# Swapping side chains on a nanobody against an HTH gntR-type domain-containing protein

The target is an HTH gntR-type domain-containing protein.

Target sequence: MKILISNTSNLAIYEQIIRQIKDAVIAKEIQEGEPLPSIRSLAKDLQISVITTKRAYEELEKEGLIYSVAGKGFYVAKQNTNMLKEKKIQILEEELGKLALEWKRAGLTKEDMTDYIEVLFEEL

Starting nanobody, numbered sequentially along the chain: EVQLVESGGGLVQAGGSLRLSCAASGFTTRLRIDYWYRQAPGKEREWVAAIRLGDRTFYADSVKGRFTISRDNSKNTVYLQMNSLKPEDTAVYYCNVNLQRILGPSEDYWGQGTQVTVSS

Structure prediction before any mutation:
Amino acid sequence: MKILISNTSNLAIYEQIIRQIKDAVIAKEIQEGEPLPSIRSLAKDLQISVITTKRAYEELEKEGLIYSVAGKGFYVAKQNTNMLKEKKIQILEEELGKLALEWKRAGLTKEDMTDYIEVLFEEL
Amino acid sequence: EVQLVESGGGLVQAGGSLRLSCAASGFTTRLRIDYWYRQAPGKEREWVAAIRLGDRTFYADSVKGRFTISRDNSKNTVYLQMNSLKPEDTAVYYCNVNLQRILGPSEDYWGQGTQVTVSS
Repeated sequence: MKILISNTSNLAIYEQIIRQIKDAVIAKEIQEGEPLPSIRSLAKDLQISVITTKRAYEELEKEGLIYSVAGKGFYVAKQNTNMLKEKKIQILEEELGKLALEWKRAGLTKEDMTDYIEVLFEEL
Repeated sequence: EVQLVESGGGLVQAGGSLRLSCAASGFTTRLRIDYWYRQAPGKEREWVAAIRLGDRTFYADSVKGRFTISRDNSKNTVYLQMNSLKPEDTAVYYCNVNLQRILGPSEDYWGQGTQVTVSS
């Protein structure tokens, strides 16, 4: 599992960590029972604060994606991968809704967006 | 006022079938996601199935191939067809509607639940 922090992202650093760990679980790059890096090790590797890394792990634990074992560290919890995929779509739809509102505010139409999307998906 | 009313629960023998219904009122938006959740005694509420815009469906691995979620927009009703029921499917089943918002958090509404009991 490799995490890359972007200073140009709209997401806070801890949110970038959360998102990438979730994506790794969805892709089965890291599975149930596998250890995560320690908070300090990950903070060192990413050159970010321990506080930021701890926040990311605490939110992942609150959502049930990881669990802690005293004296041992953090591990990937049992996952409902289909639920995670569905919840990721919900996040993407929220982002698209915000973009569509800005699109409309710029004076652009649904047809403008549809035309662009048709060309975009041809290149993907 | 948003209201969700589940029905169709009951007692059934293993291998049997039930169809749950969730009648919704108080909203008509298509920007919504409809879910079924379940909660067995002493366990946390578990995500079971979702139906999204375009009738795209998702299922927990434990129910995939046995359960089918569907929606009748004319009746504002969501269904869960449950086939090949097992004792481990015994739970209170809840429908949930997430109303999506462009600005601000989405809103979750829950029904009161309907009991499903599967005897061996």

Every structure and binding outcome here comes from prediction rather than measurement.

## Mutant 1

The binder gets arginine in place of Ile33 and glycine in place of Leu103, which rest against the target's Gln90 and Leu101, respectively. When these swaps are introduced, the predicted complex is tighter, and this becomes the parent sequence, the base for further swaps.

Arg33 keeps the Gln90 contact and adds salt bridges to the target's Glu93 and Glu94, while Gly103 only grazes Leu101. Charge pairing may outweigh the lost packing.

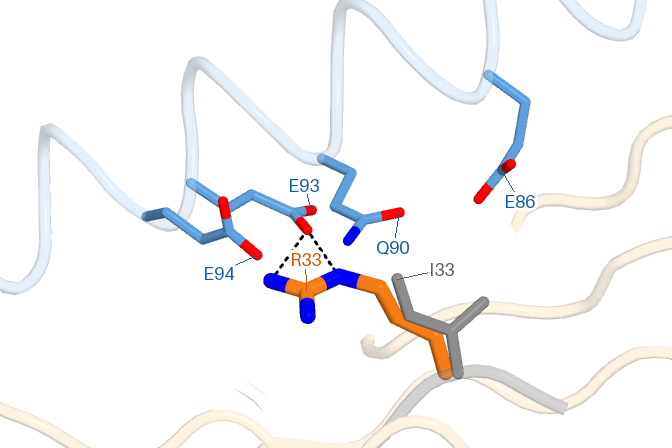
Arginine in place of Ile33 near Glu93 and Glu94, with the old side chain gray, the new one orange and target residues blue. Throughout, dashed lines are the polar contacts of just the one model drawn; some don't hold up in repeat predictions, and the text doesn't count them.

## Mutant 2

Aspartate goes in place of Arg52, which lies against the target's Ile89 and forms salt bridges with Glu86 and Glu93. Arginine goes in place of Gln100, which touches the target's Glu94 and the Glu93 backbone. With both present, predicted binding is weaker than for the parent sequence.

Arg100 pairs with Glu94, but Asp52 sits near Glu93, and their like charges probably repel.

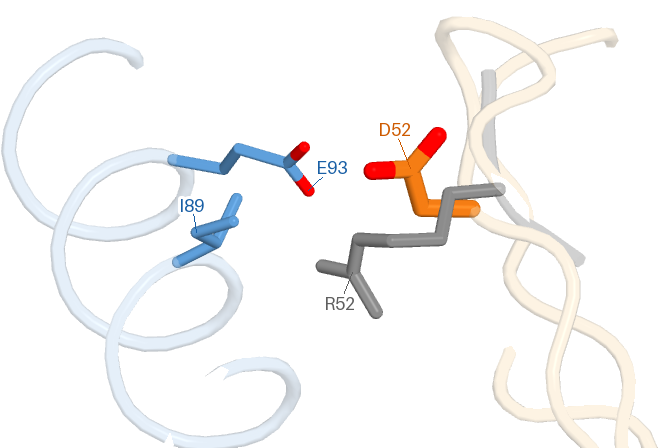
Aspartate in place of Arg52, overlaid near the target's Ile89 and Glu93.

## Mutant 3

Leucine in place of Arg52 removes the same salt bridges, while proline in place of Ile102 alters a contact with the target's Leu101. Modelled engagement likely remains steady, and the parent sequence stays.

Leu52 lies along the target's Glu86, Ile89 and Glu93, and Pro102 hardly reaches Leu101. Packing at position 52 can apparently stand in for charge.

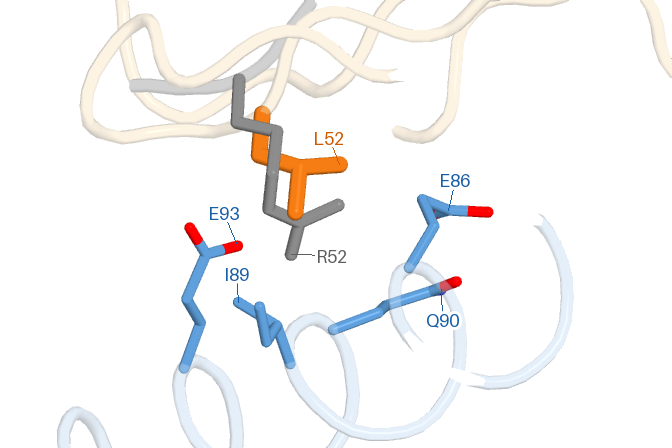
Leucine in place of Arg52, overlaid near the target's Glu86, Ile89 and Glu93.

## Mutant 4

Histidine goes in place of Tyr35, which hydrogen-bonds to the target's Glu86 and Gln90, and asparagine in place of Asp108, which has no lasting contact. The pair is predicted to leave the binder better able to bind, and joins the parent sequence.

His35 keeps the Glu86 bond, Asn108 bonds to the target's Glu63, and the binder's Tyr37 and Glu44 gain contacts. Removing a negative charge near Glu63 plausibly helps.

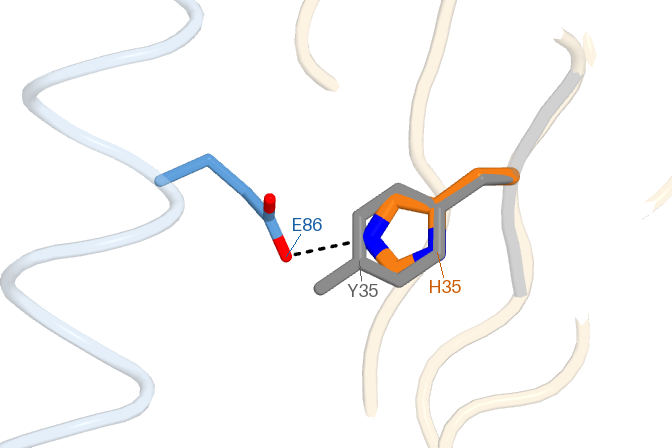
Histidine in place of Tyr35, overlaid beside the target's Glu86.

## Mutant 5

This mutant has alanine in place of Arg52, partner to the target's Glu86, Ile89 and Glu93, and histidine in place of Asn108, partner to its Glu63. The computed complex is weaker.

His108 still bonds to Glu63, whereas Ala52 makes no stable contact, so the lost arginine is the likelier cause.

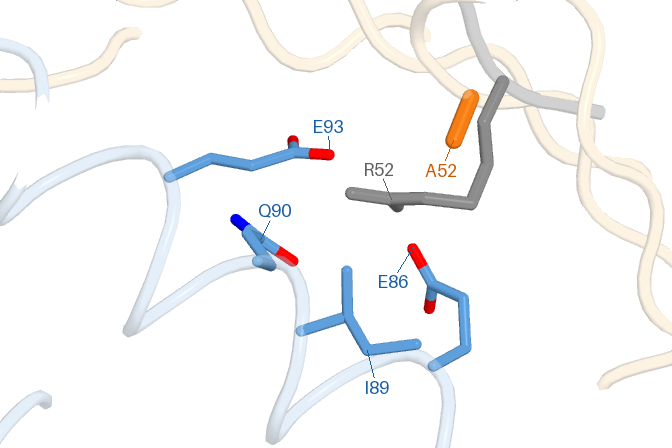
Alanine in place of Arg52, near the target's Glu86, Ile89 and Glu93.

## Mutant 6

Asparagine in place of His35 and aspartate in place of Asn108 change the residues bonded to the target's Glu86 and Glu63. Binding is expected to be weaker than for the parent sequence.

Asn35 scarcely reaches Glu86, and Asp108 brings negative charge close to Glu63. Either could hurt.

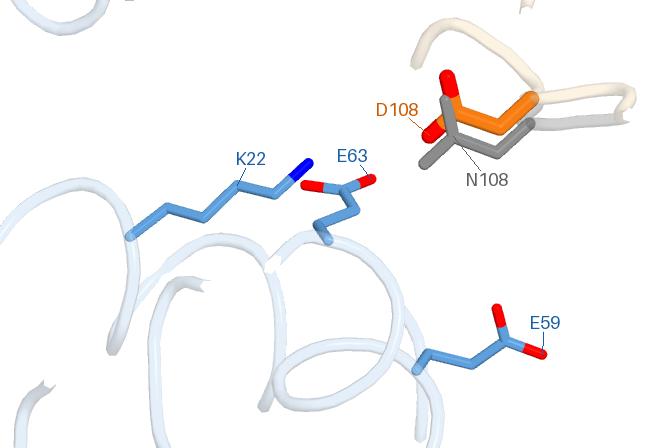
Aspartate in place of Asn108, near the target's Lys22, Glu59 and Glu63.

## Mutant 7

Leucine goes in place of Arg33, which touches the target's Gln90 and Glu93, and alanine in place of His35, which bonds to its Glu86. Predicted engagement likely fades sharply.

Leu33 still meets Gln90 but cannot form a salt bridge, and Ala35 loses touch with the target. Giving up both polar anchors probably explains the large drop.

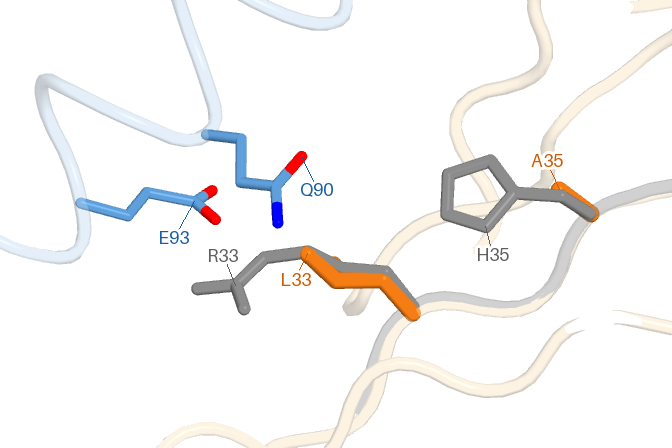
Leucine in place of Arg33 and alanine in place of His35, overlaid near the target's Gln90 and Glu93.

## Mutant 8

Valine in place of Arg33 and tyrosine in place of His35 alter those same contacts with the target's Gln90, Glu93 and Glu86. The modelled binder is left less able to bind.

Tyr35 bonds to Glu86, but Val33 merely brushes that residue. The missing Glu93 salt bridge is a plausible cost.

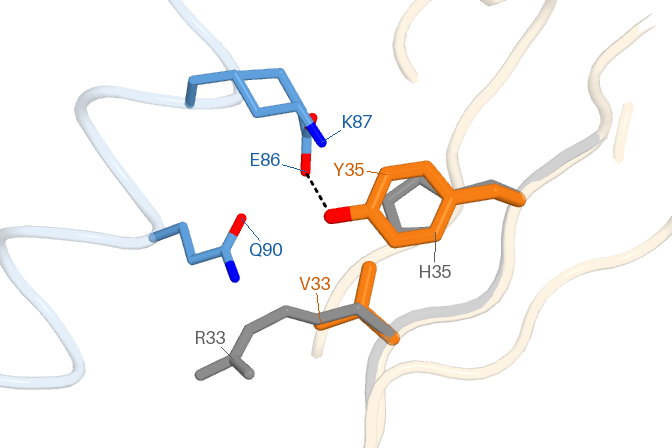
Valine in place of Arg33 and tyrosine in place of His35, overlaid near the target's Glu86 and Gln90.

## Mutant 9

Lysine goes in place of His35 and tyrosine in place of Asn98, which hydrogen-bond to the target's Glu86 and Gln90, respectively. When they are introduced, the predicted complex is weaker.

Lys35 forms a salt bridge with Glu86, and Tyr98 reaches the target's Gln90 and Glu94. However, the binder's Tyr37 loses the target's Glu63 and Lys87, suggesting that the longer side chains disturb the neighboring fit.

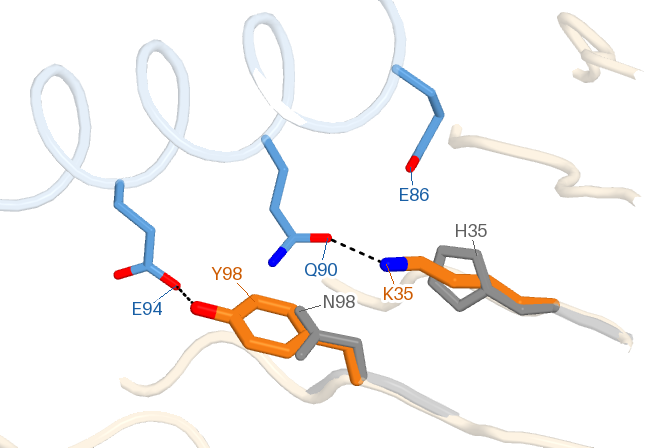
Lysine in place of His35 and tyrosine in place of Asn98, overlaid near the target's Glu86, Gln90 and Glu94.

## Mutant 10

The swaps are valine in place of Ala50 and tyrosine in place of Arg52, both of which sit against the target's Glu86. Computed binding is far weaker than for the parent sequence.

No reliable pose emerges, so contacts cannot explain the result. Branched or ring-shaped side chains may fit poorly here.

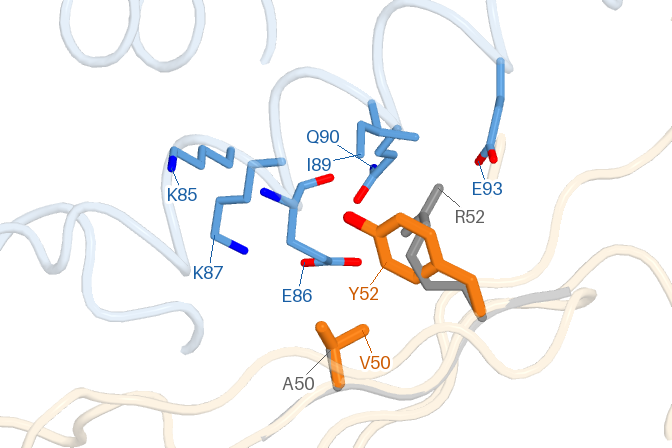
Valine in place of Ala50 and tyrosine in place of Arg52, laid onto the earlier pose near the target's Glu86 and Ile89.

## Mutant 11

Tyrosine goes in place of Ala50, beside the target's Glu86, and arginine in place of Ser106, which bonds to its Glu94. Modelled engagement likely falls steeply.

The binder again cannot be placed with confidence. A rigid ring at position 50 might crowd Glu86, though Arg106 could also be responsible.

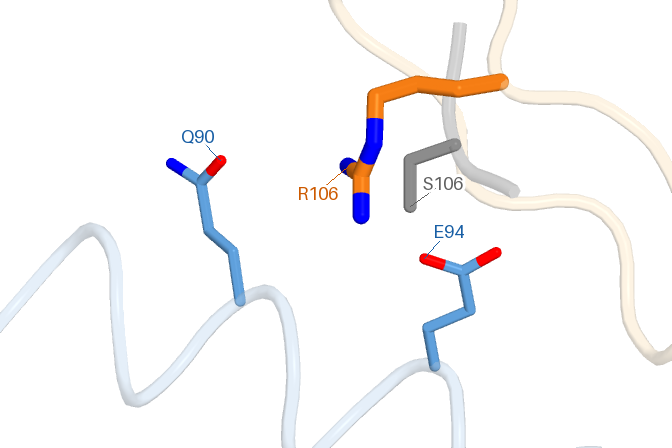
Arginine in place of Ser106, near the target's Gln90 and Glu94.

## Mutant 12

Histidine goes in place of Asn98, which bonds to the target's Gln90, and leucine in place of Ile102, which skims its Gly97 and Leu101. The pair is predicted to leave the binder less able to bind.

His98 keeps the Gln90 bond and Leu102 settles against Gly97, but the binder's His35 loses its bond to the target's Glu86. As in mutant 9, extra bulk at position 98 may unsettle its neighbors.

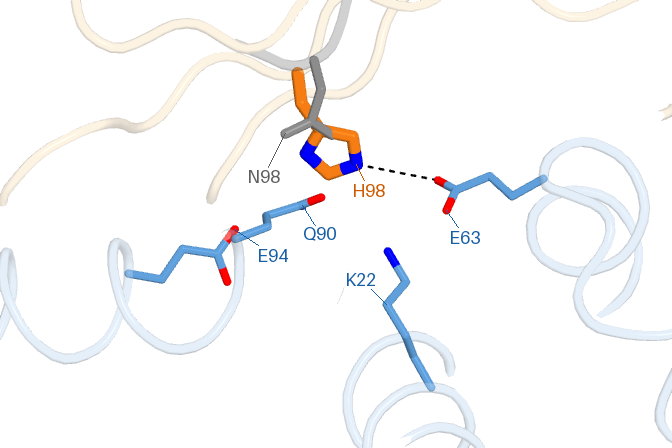
Histidine in place of Asn98, near the target's Gln90 and Glu94.

## Mutant 13

Threonine in place of Arg33 and serine in place of Arg52 replace both arginines paired with the target's Glu93. The modelled complex is weaker.

Thr33 touches the target's Gln90, while Ser52 and the nearby binder backbone hydrogen-bond to Glu93. These neutral bonds seem not to make up for the arginines' charge and reach.

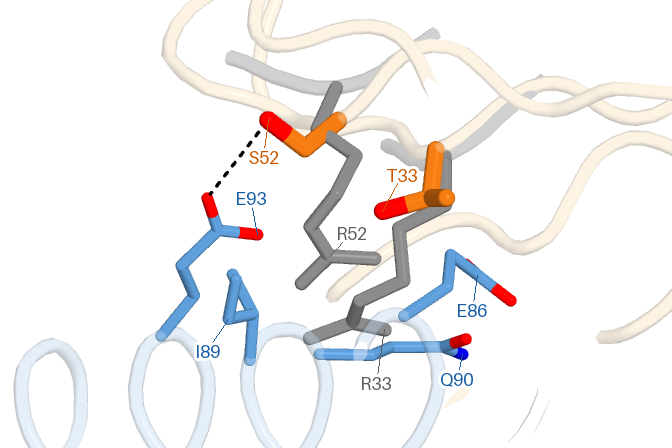
Threonine in place of Arg33 and serine in place of Arg52, overlaid near the target's Gln90 and Glu93.

## Mutant 14

Lysine goes in place of Arg30, which has no persistent contact, and isoleucine in place of Pro105, which rests on the target's Leu11 and Glu15. Predicted binding is stronger than for the parent sequence, and both swaps are carried forward.

Lys30 stays unengaged and Ile105 touches the same residues, so these contacts leave the gain unexplained. Isoleucine might cover Leu11 better or free the loop's backbone.

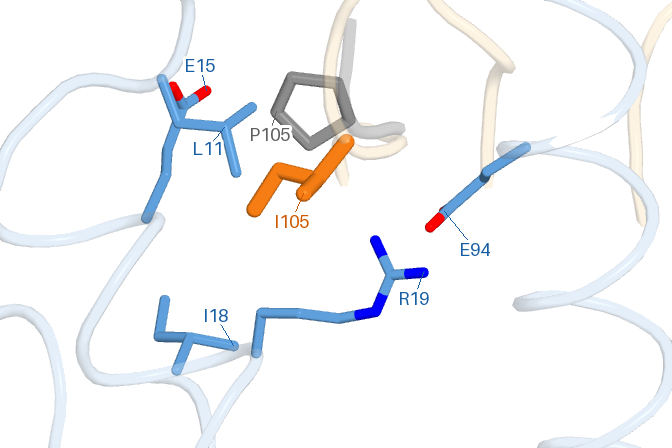
Isoleucine in place of Pro105, near the target's Leu11 and Glu15.

## Mutant 15

Arginine goes in place of Ala50, next to the target's Glu86, and histidine in place of Gly104, which grazes its Leu11 and Glu94. Computed engagement likely holds steady, and neither swap is kept.

The pose shifts, with Arg50 pairing with Glu86 and His104 bonding to the target's Glu15. Contacts lost by the binder's His35 and Tyr37 may cancel those gains.

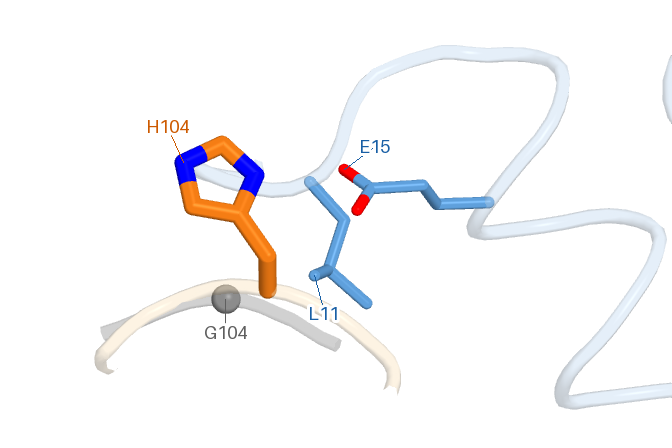
Histidine in place of Gly104, near the target's Leu11 and Glu15.

## Mutant 16

Tyrosine goes in place of Phe58, which covers the target's Lys85, Glu86 and Ile89, and phenylalanine in place of Gln100, which bonds to its Glu93 backbone. The binder is expected to be far less able to bind.

Tyr58 loses Lys85, Phe100 leans on Glu93 without the hydrogen bond, and the binder's Asn98 loses its bond to the target's Gln90. These losses may contribute, but hardly explain so large a drop.

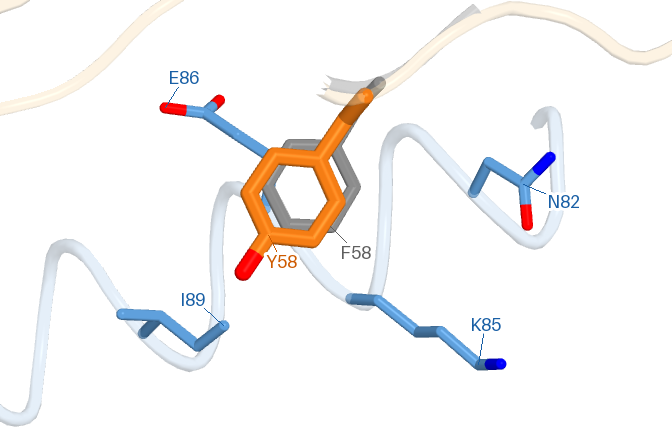
Tyrosine in place of Phe58, near the target's Lys85, Glu86 and Ile89.

## Mutant 17

Aspartate goes in place of Arg52, partner to the target's Glu86, Ile89 and Glu93, and proline in place of Ile105, which touches its Leu11 and Glu15. The predicted complex is weaker.

Pro105 keeps those contacts, while Asp52 again faces Glu93. Repulsion probably contributes, as may the return of proline.

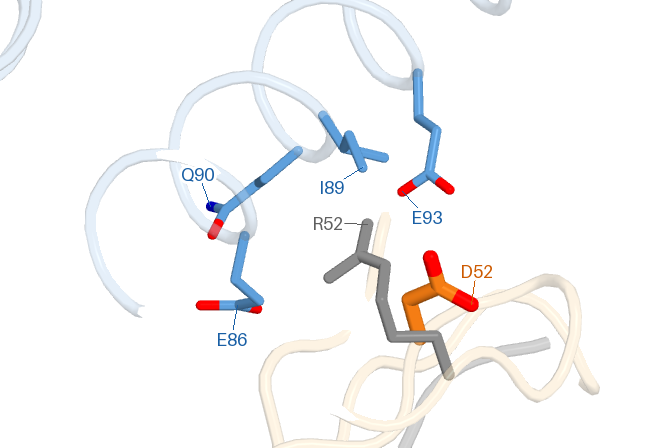
Aspartate in place of Arg52, near the target's Glu86, Ile89 and Glu93.

## What this target wants

The best design overall is mutant 14, predicted to bind far better than the start. It carries Lys30, Arg33, His35, Gly103, Ile105 and Asn108.

Final sequence: EVQLVESGGGLVQAGGSLRLSCAASGFTTKLRRDHWYRQAPGKEREWVAAIRLGDRTFYADSVKGRFTISRDNSKNTVYLQMNSLKPEDTAVYYCNVNLQRIGGISENYWGQGTQVTVSS

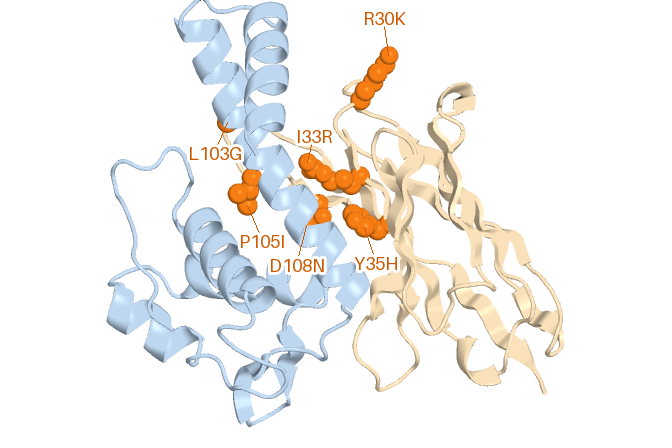
The final complex, with the target pale blue, the binder pale orange and side chains that differ from the start as orange spheres.

The predictions favor a binder that complements the target's acidic helix from Glu86 to Glu94. That means arginine at binder positions 33 and 52, although leucine appears tolerable at 52, and hydrogen bonds from His35, Asn98, Gln100 and Ser106. Nonpolar contact comes from the binder's Trp47, Ala50 and Phe58, and from Ile105 against the target's Leu11. Neutral Asn108 suits the spot beside the target's Glu63.

Because the swaps come in pairs, individual effects remain inferences. Still, the predictions argue against aspartate at binder positions 52 and 108, short side chains at 52, uncharged ones at 33 and rings at 98. They also counsel caution with valine or tyrosine at 50, and with changing Phe58 and Gln100 together.